Client: How can a small helical binder cover the exposed greasy side chains of this plant protein-serine/threonine phosphatase while accommodating the polar groups among them? The target sequence is MLKIELTVWTYQILLGKTDAKCMVHFIGHGGAKVAEYVKQNLFSHLLRHPKFISDTKVAIDDAYKSTDSEFLESDSSQNQCGSTASTAVLVGDRLFVANVGDSRAIICRGGNAIAVSKDHKPDQTDERQRIEDAGGFVMWAGTWRVGGVLAVSRAFGDKLLKQYVVVDPEIRVRNADPFNVCYVYLPLKMHM

My starting binder, 63 residues long, is EMAPLDANGEPYTGPPPEITSPEDDQEVIDFAIRVIERLLRGEITAEEARREVRIFYDEVAAR

Here is the predicted structure of the unmutated complex.
């Protein structure tokens, strides 16, 4: 069963003049352990990154990789446990949206929904090619699956499949309008 | 919508077979994990691994 988490932080940075906000959404698989680890550690890695303000995209990328590496070193018994993640980071007037997995982030602008992330599914041409180049395979097994097991092509954790299921986020950047609202949703219903 | 492939790798035009039992789902996943472990140890190729998992999945789905 997938577990859905939404966490929002607001920070005031550098002499109180620059606001930063972060929203993170996780869907765990094989239990909640990876999602909880990412919830507890990803934001800390991001905020402590020396380039968090000067190069936020690099900071997010490094935070994803560091968080994943630390989890994998700390829990060698978790072969089938992992989590997707969608992270929206607002720094000044720039909105960064980072995604691994099959979650989808949108913004609402003037009543219109605009997609601001790309899903990571095993059957997408680039994802499948990368997995096959790494020595793995993708096949249909009720849905498209990496190695017949996992229905996402990028995630935190998933130690057994890590060579194929990477944590590299897709990051998109845009200017933020103060009236924009960022939502994250899944193909599966999140709210009941 | 994703388009499934048949056992020969060709586009499947009918409804895909579906595993409907929780025990069958876990059995397929456990088998696939063992195949992937062999693949990672270099004991079989990716093509051999795909074939083994496909065959087993199809056998379970036919129950």
């Amino acid at each position: 069963m997938l577990k859905i988490e939404l966490t929002v932080w607001t920070y005031q940075i550098l002499l109180g003049k620059t606001d930063a906000k972060c929203m993170v959404h996780f869907i765990g698989h094989g239990g909640a352990k990876v999602a909880e680890y990412v919830k507890q550690n990803l934001f800390s890695h991001l905020l402590r990154h020396p380039k968090f303000i000067s190069d936020t995209k690099v900071a997010i990328d490094d935070a994803y990789k560091s968080t994943d590496s630390e989890f994998l070193e700390s829990d060698s018994s978790q072969n089938q446990c992992g989590s997707t993640a969608s992270t929206a980071v607002l720094v000044g007037d720039r909105l960064f949206v980072a995604n691994v997995g099959d979650s989808r982030a949108i913004i609402c602008r003037g009543g219109n929904a605009i997609a601001v992330s790309k899903d990571h599914k095993p059957d997408q041409t680039d994802e499948r090619q990368r997995i096959e180049d790494a020595g793995g395979f993708v096949m249909w097994a009720g849905t498209w699956r990496v190695g017949g097991v996992l229905a996402v092509s990028r995630a935190f954790g998933d130690k057994l499949l890590k060579q194929y299921v990477v944590v590299d986020p897709e990051i998109r950047v845009r200017n933020a309008d103060p009236f924009n609202v960022c939502y994250v949703y899944l193909p599966l219903k999140m709210h009941m | 919508e994703m388009a499934p492939l048949d056992a020969n790798g060709e586009p499947y035009t009918g409804p895909p077979p579906e595993i409907t039992s929780p025990e069958d789902d876990q059995e397929v996943i456990d088998f696939a994990i063992r195949v992937i472990e062999r693949l990672l140890r270099g004991e079989i190729t990716a093509e051999e691994a795909r074939r083994e998992v496909r065959i087993f999945y199809d056998e379970v789905a036919a129950r």

Consultant: It sets two helices and an N-terminal loop against the target's loops and strands. All structures and binding changes here are computed, with none measured in the lab.

Client: The first trial mutates arginine 54 to alanine. In the second helix, this arginine rests on target Met139 and hydrogen-bonds to the Trp140 backbone. Is it worth it?

Consultant: Probably not; binding is predicted to fall. Alanine only grazes Met139, the hydrogen bond disappears and the binder shifts. It is probably too short to cover the methionine.

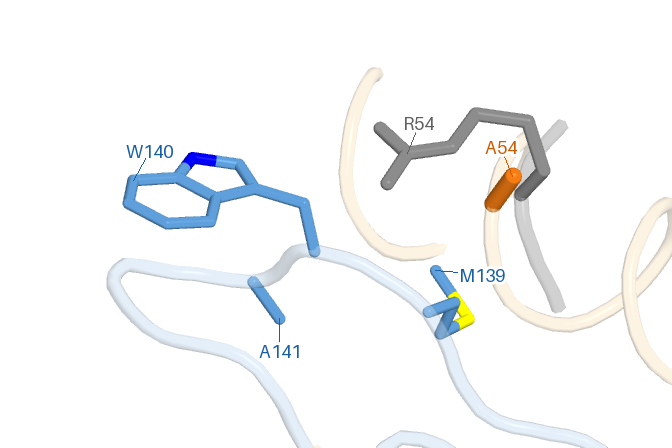
Arginine 54 to alanine near target Met139 and Trp140, with the old side chain gray, the new orange and target residues blue. Each close-up shows one of several predicted models, with close polar atoms joined by dashes; the text goes by what most predictions agree on, which may be fewer bonds.

Client: Isoleucine 36, in the first helix, meets target Gly147, Leu160 and Leu161. Would isoleucine 36 to valine make a stronger or weaker candidate?

Consultant: Stronger, the prediction suggests, so this becomes the working design. Valine keeps Gly147 and Leu160, while binder Ala32 gains target Gly148 and binder Ile33 gains target Val149. One carbon fewer may let the helix settle closer.

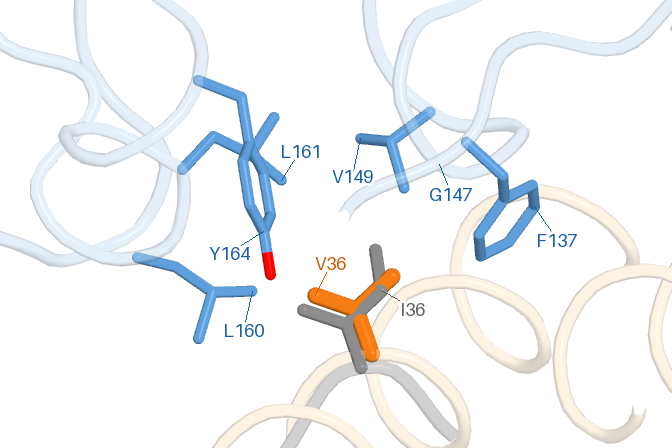
Isoleucine 36 to valine near target Gly147, Leu160 and Leu161.

Client: Does alanine 3 to glutamine, with valine 53 to leucine, leave binding unchanged? Ala3 has no stable partner, and Val53 sits against target Met139.

Consultant: No, predicted binding drops sharply, with no reliable placement of the binder. Leucine might crowd Met139, but the two mutations cannot be separated.

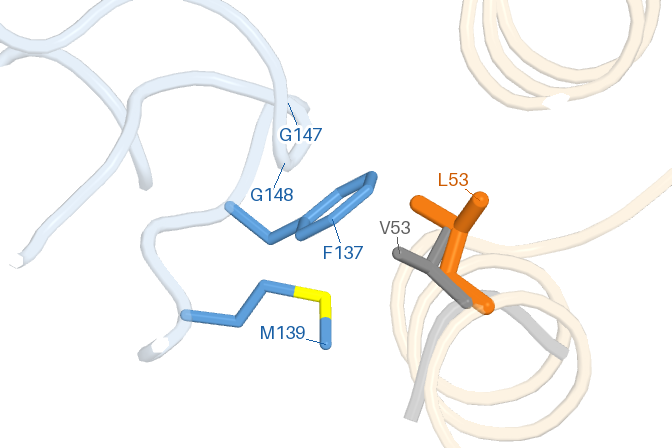
Valine 53 to leucine near target Phe137 and Met139.

Client: Up, down or flat: alanine 3 to valine, at that same free loop position?

Consultant: Down, as modelled. The binder moves, with Val3 brushing target Tyr183 and Val184, and binder Arg50 losing target Met139. Valine may encourage a competing arrangement.

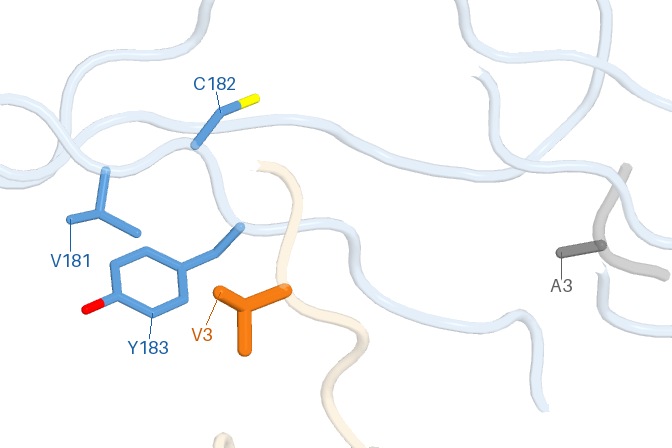
Alanine 3 to valine near target Cys182 and Tyr183, with the earlier binder overlaid on the new pose.

Client: Is isoleucine 33 to phenylalanine, plus arginine 50 to isoleucine, worthwhile? Ile33 touches target Gln80, Val149 and Leu160. Arg50 lies on target Phe137 and Met139, near the similarly charged Arg128.

Consultant: Probably not; a large loss is predicted, and the binder's position becomes uncertain. Any relief of charge repulsion may be outweighed by a bulky ring or lost arginine contacts.

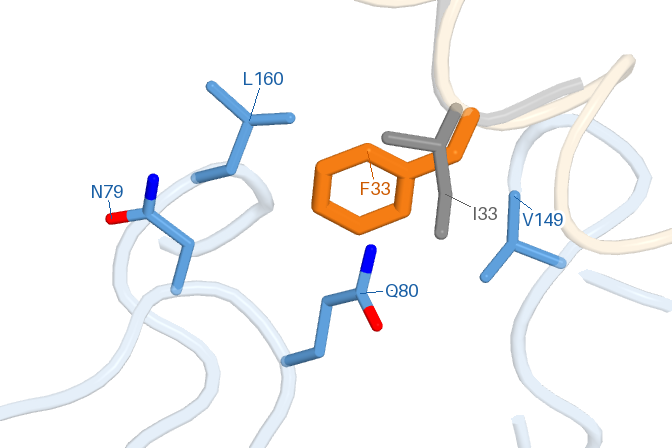
Isoleucine 33 to phenylalanine near target Gln80, Val149 and Leu160.

Client: Glutamate 1 has no lasting contact. Is glutamate 1 to aspartate stronger or weaker?

Consultant: Weaker, by prediction. The binder repositions and aspartate skims target Val8, which hardly explains the loss.

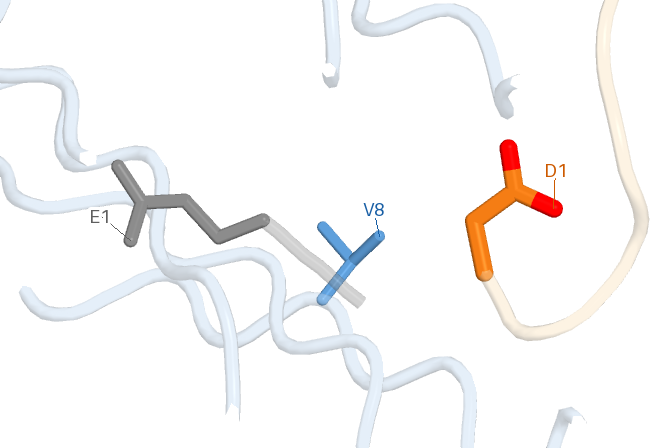
Glutamate 1 to aspartate near target Val8, with the earlier binder overlaid on the new pose.

Client: Does alanine 3 to leucine, again at that unengaged position, leave binding unchanged?

Consultant: Yes, essentially, as computed. Leucine finds no regular partner either, so greasiness alone seems not to explain valine's effect.

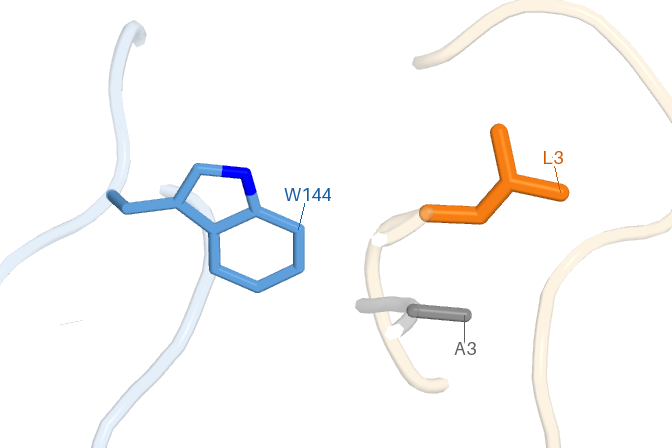
Alanine 3 to leucine near target Trp144.

Client: Up, down or flat: methionine 2 to leucine with alanine 3 to valine? Neither holds the target in the working design.

Consultant: Far down, in the prediction. The binder shifts, Leu2 meets target Cys22, Met23, Ala88 and Cys182, and Val3 meets Val181 and Tyr183. The loop also forms backbone hydrogen bonds with target Cys182 and Val184, like an added strand. These contacts may compete with the original fit.

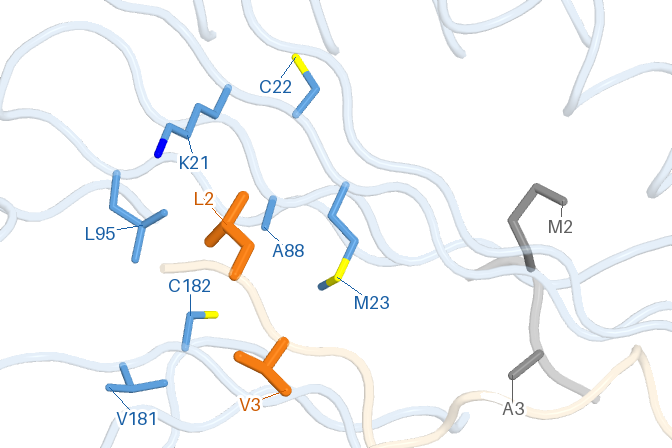
Methionine 2 to leucine and alanine 3 to valine near target Met23 and Cys182, with the earlier binder overlaid on the new pose.

Client: Leucine 39, in the first helix, leans on target Phe137. Is leucine 39 to asparagine worth making?

Consultant: Probably not; weaker binding is expected. Asparagine leaves Phe137 and only brushes target Gly135, Gly136 and Tyr164. A short polar amide likely makes poor cover for the ring.

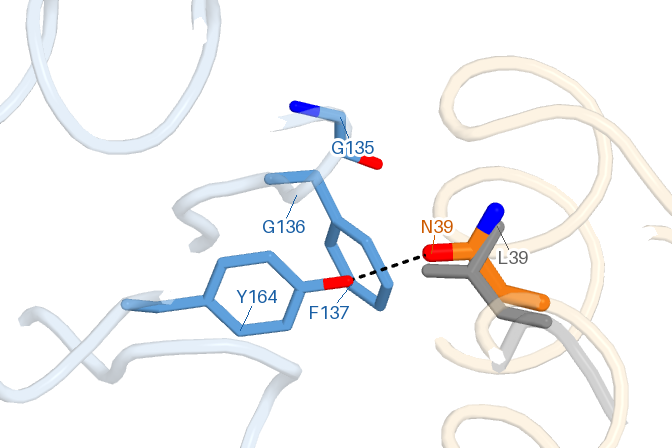
Leucine 39 to asparagine near target Phe137 and Tyr164.

Client: At the unattached N-terminus, is glutamate 1 to methionine stronger or weaker?

Consultant: Neither; it is modelled as about equivalent. Methionine also stays free, suggesting that the charge here is dispensable.

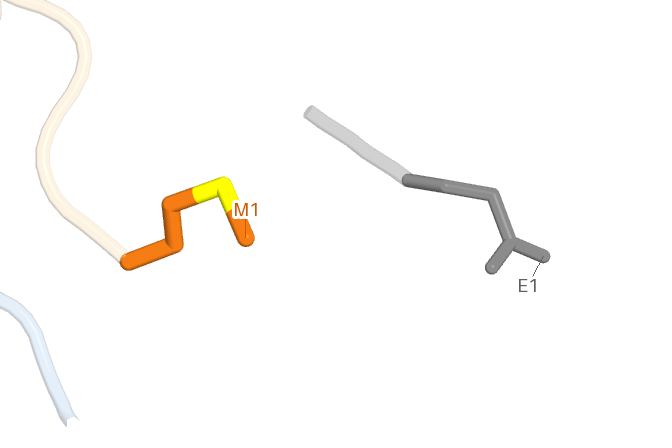
Glutamate 1 to methionine, with the earlier binder overlaid on the new pose and no target residue close enough to draw.

Client: Does methionine 2 to proline, with proline 22 to glutamate in the first helix, leave binding unchanged? Neither currently has a steady partner.

Consultant: No, predicted binding rises, and both join the working design. Pro2 lies against target Trp144, binder Pro4 regains its starting contact with target Trp140, and Glu22 stays free. Proline stiffens loops and suits aromatic faces, but neither mutation is tested alone.

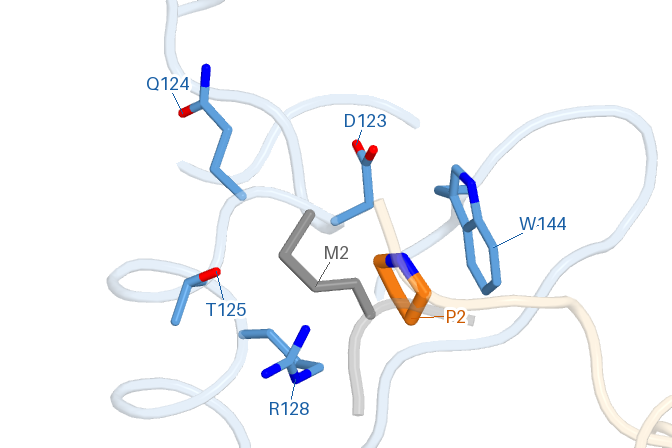
Methionine 2 to proline near target Asp123 and Trp144.

Client: Up, down or flat: alanine 49 to serine, where the second helix presses on target Phe137?

Consultant: Steeply down, as computed, with no dependable bound arrangement. A hydroxyl may be costly to bury against that ring.

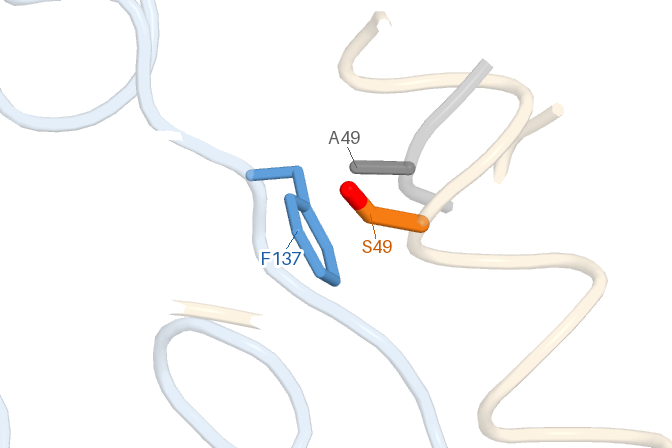
Alanine 49 to serine beside target Phe137.

Client: Leucine 40, in the first helix, contacts target Leu160 and Tyr164. Is leucine 40 to asparagine worth it?

Consultant: Probably, yes. A gain is predicted, and the working design takes it. Asparagine hydrogen-bonds to the target's Leu160 backbone, Gln163 and Tyr164. Unlike at position 39, the amide finds polar partners, which likely repay the lost hydrophobic contact.

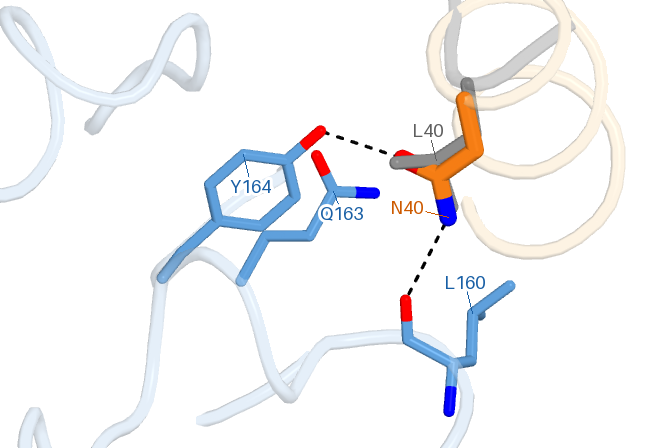
Leucine 40 to asparagine near target Leu160, Gln163 and Tyr164.

Client: Is isoleucine 29 to methionine, with arginine 54 to isoleucine, stronger or weaker? Ile29 grazes target Arg145, Gly148, Val149 and Met192; Arg54 holds target Met139 and the Trp140 backbone.

Consultant: Neither; the prediction hardly moves, so we keep neither. Met29 settles on Val149 and Met192, while Ile54 retains Met139 without the hydrogen bond. Covering Met139 may be what matters, though Met29 could mask a loss.

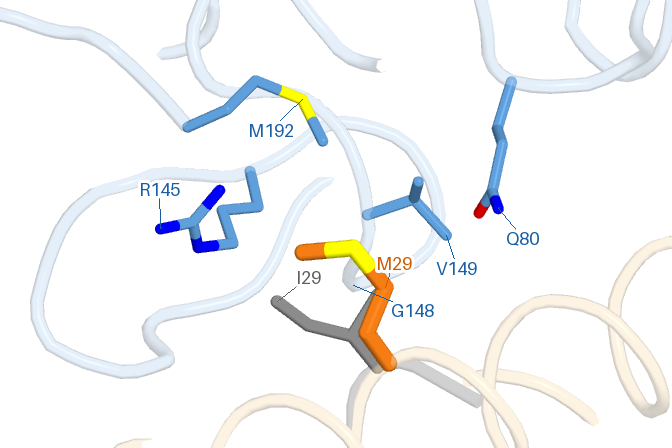
Isoleucine 29 to methionine near target Val149 and Met192.

Client: Does alanine 49 to leucine, with tyrosine 57 to phenylalanine, leave binding unchanged? Ala49 faces target Phe137; Tyr57 touches target Ala141 and hydrogen-bonds to the Gly142 backbone.

Consultant: No, expected binding falls greatly, and no convincing complex emerges. Crowding at 49, removing the tyrosine hydroxyl, or both could be responsible.

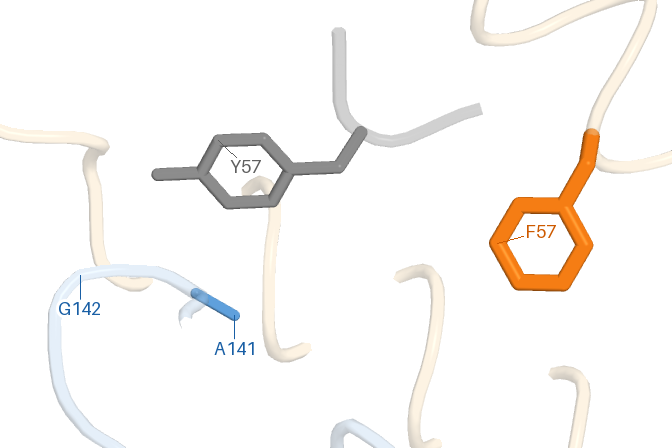
Tyrosine 57 to phenylalanine near target Ala141 and Gly142, with the variant overlaid on the earlier pose.

Client: Up, down or flat: alanine 49 to phenylalanine, against that same target Phe137?

Consultant: Down heavily, as modelled, again without a trustworthy placement. There is probably too little room for a second ring.

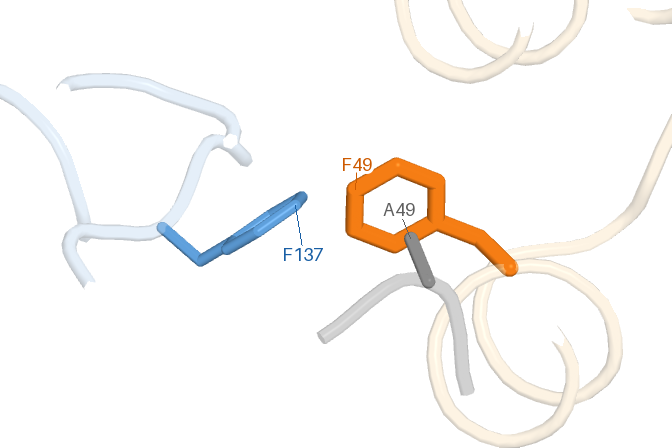
Alanine 49 to phenylalanine beside target Phe137, with the variant overlaid on the earlier pose.

Client: Alanine 46, in the second helix, lightly touches target Gly135, Gly136 and Phe137. Is alanine 46 to glycine worthwhile?

Consultant: Not for binding; little change is expected. The same faint contacts remain, so the methyl group seems to add little.

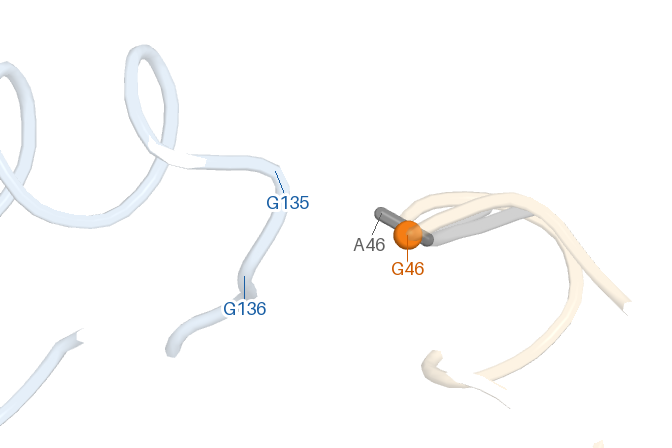
Alanine 46 to glycine near target Gly135 and Gly136.

Client: Which design comes out best?

Consultant: The one carrying Pro2, Glu22, Val36 and Asn40, predicted to bind far better than the start, with a confidently modelled interface. Its sequence is EPAPLDANGEPYTGPPPEITSEEDDQEVIDFAIRVVERLNRGEITAEEARREVRIFYDEVAAR

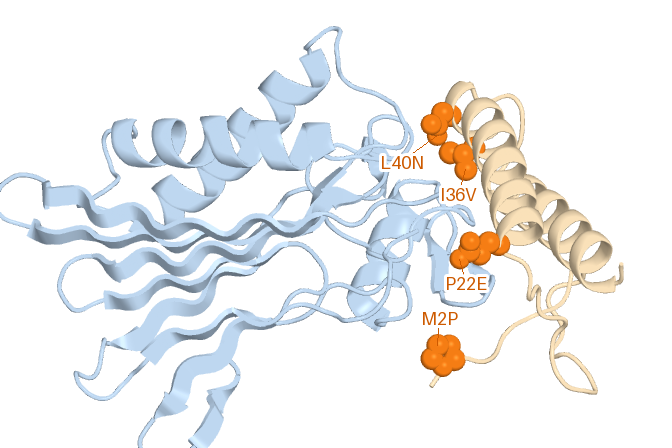
The final complex, with the target pale blue, the binder pale orange and the mutated side chains as orange spheres.

Client: What does this target want from a binder?

Consultant: The predictions favor close-fitting nonpolar cover with well-placed hydrogen bonds. Target Phe137 suits leucine at binder position 39 and tiny, nonpolar alanine at 49, with Arg50 alongside. Around target Leu160, they favor compact Val36 beside Ile33, and an amide at 40 reaching target Gln163 and Tyr164.

Binder Val53 and a substantial side chain at 54 cover target Met139, while binder Tyr57 reaches the Gly142 backbone. Prolines at 2 and 4 meet the target's tryptophans. The evidence for positions 2, 33, 50, 53 and 57 comes only from paired mutations, and Pro4 is untested.

The predictions argue against bulk or a hydroxyl at 49, asparagine at 39, alanine at 54, and N-terminal mutations that draw the binder into another pose.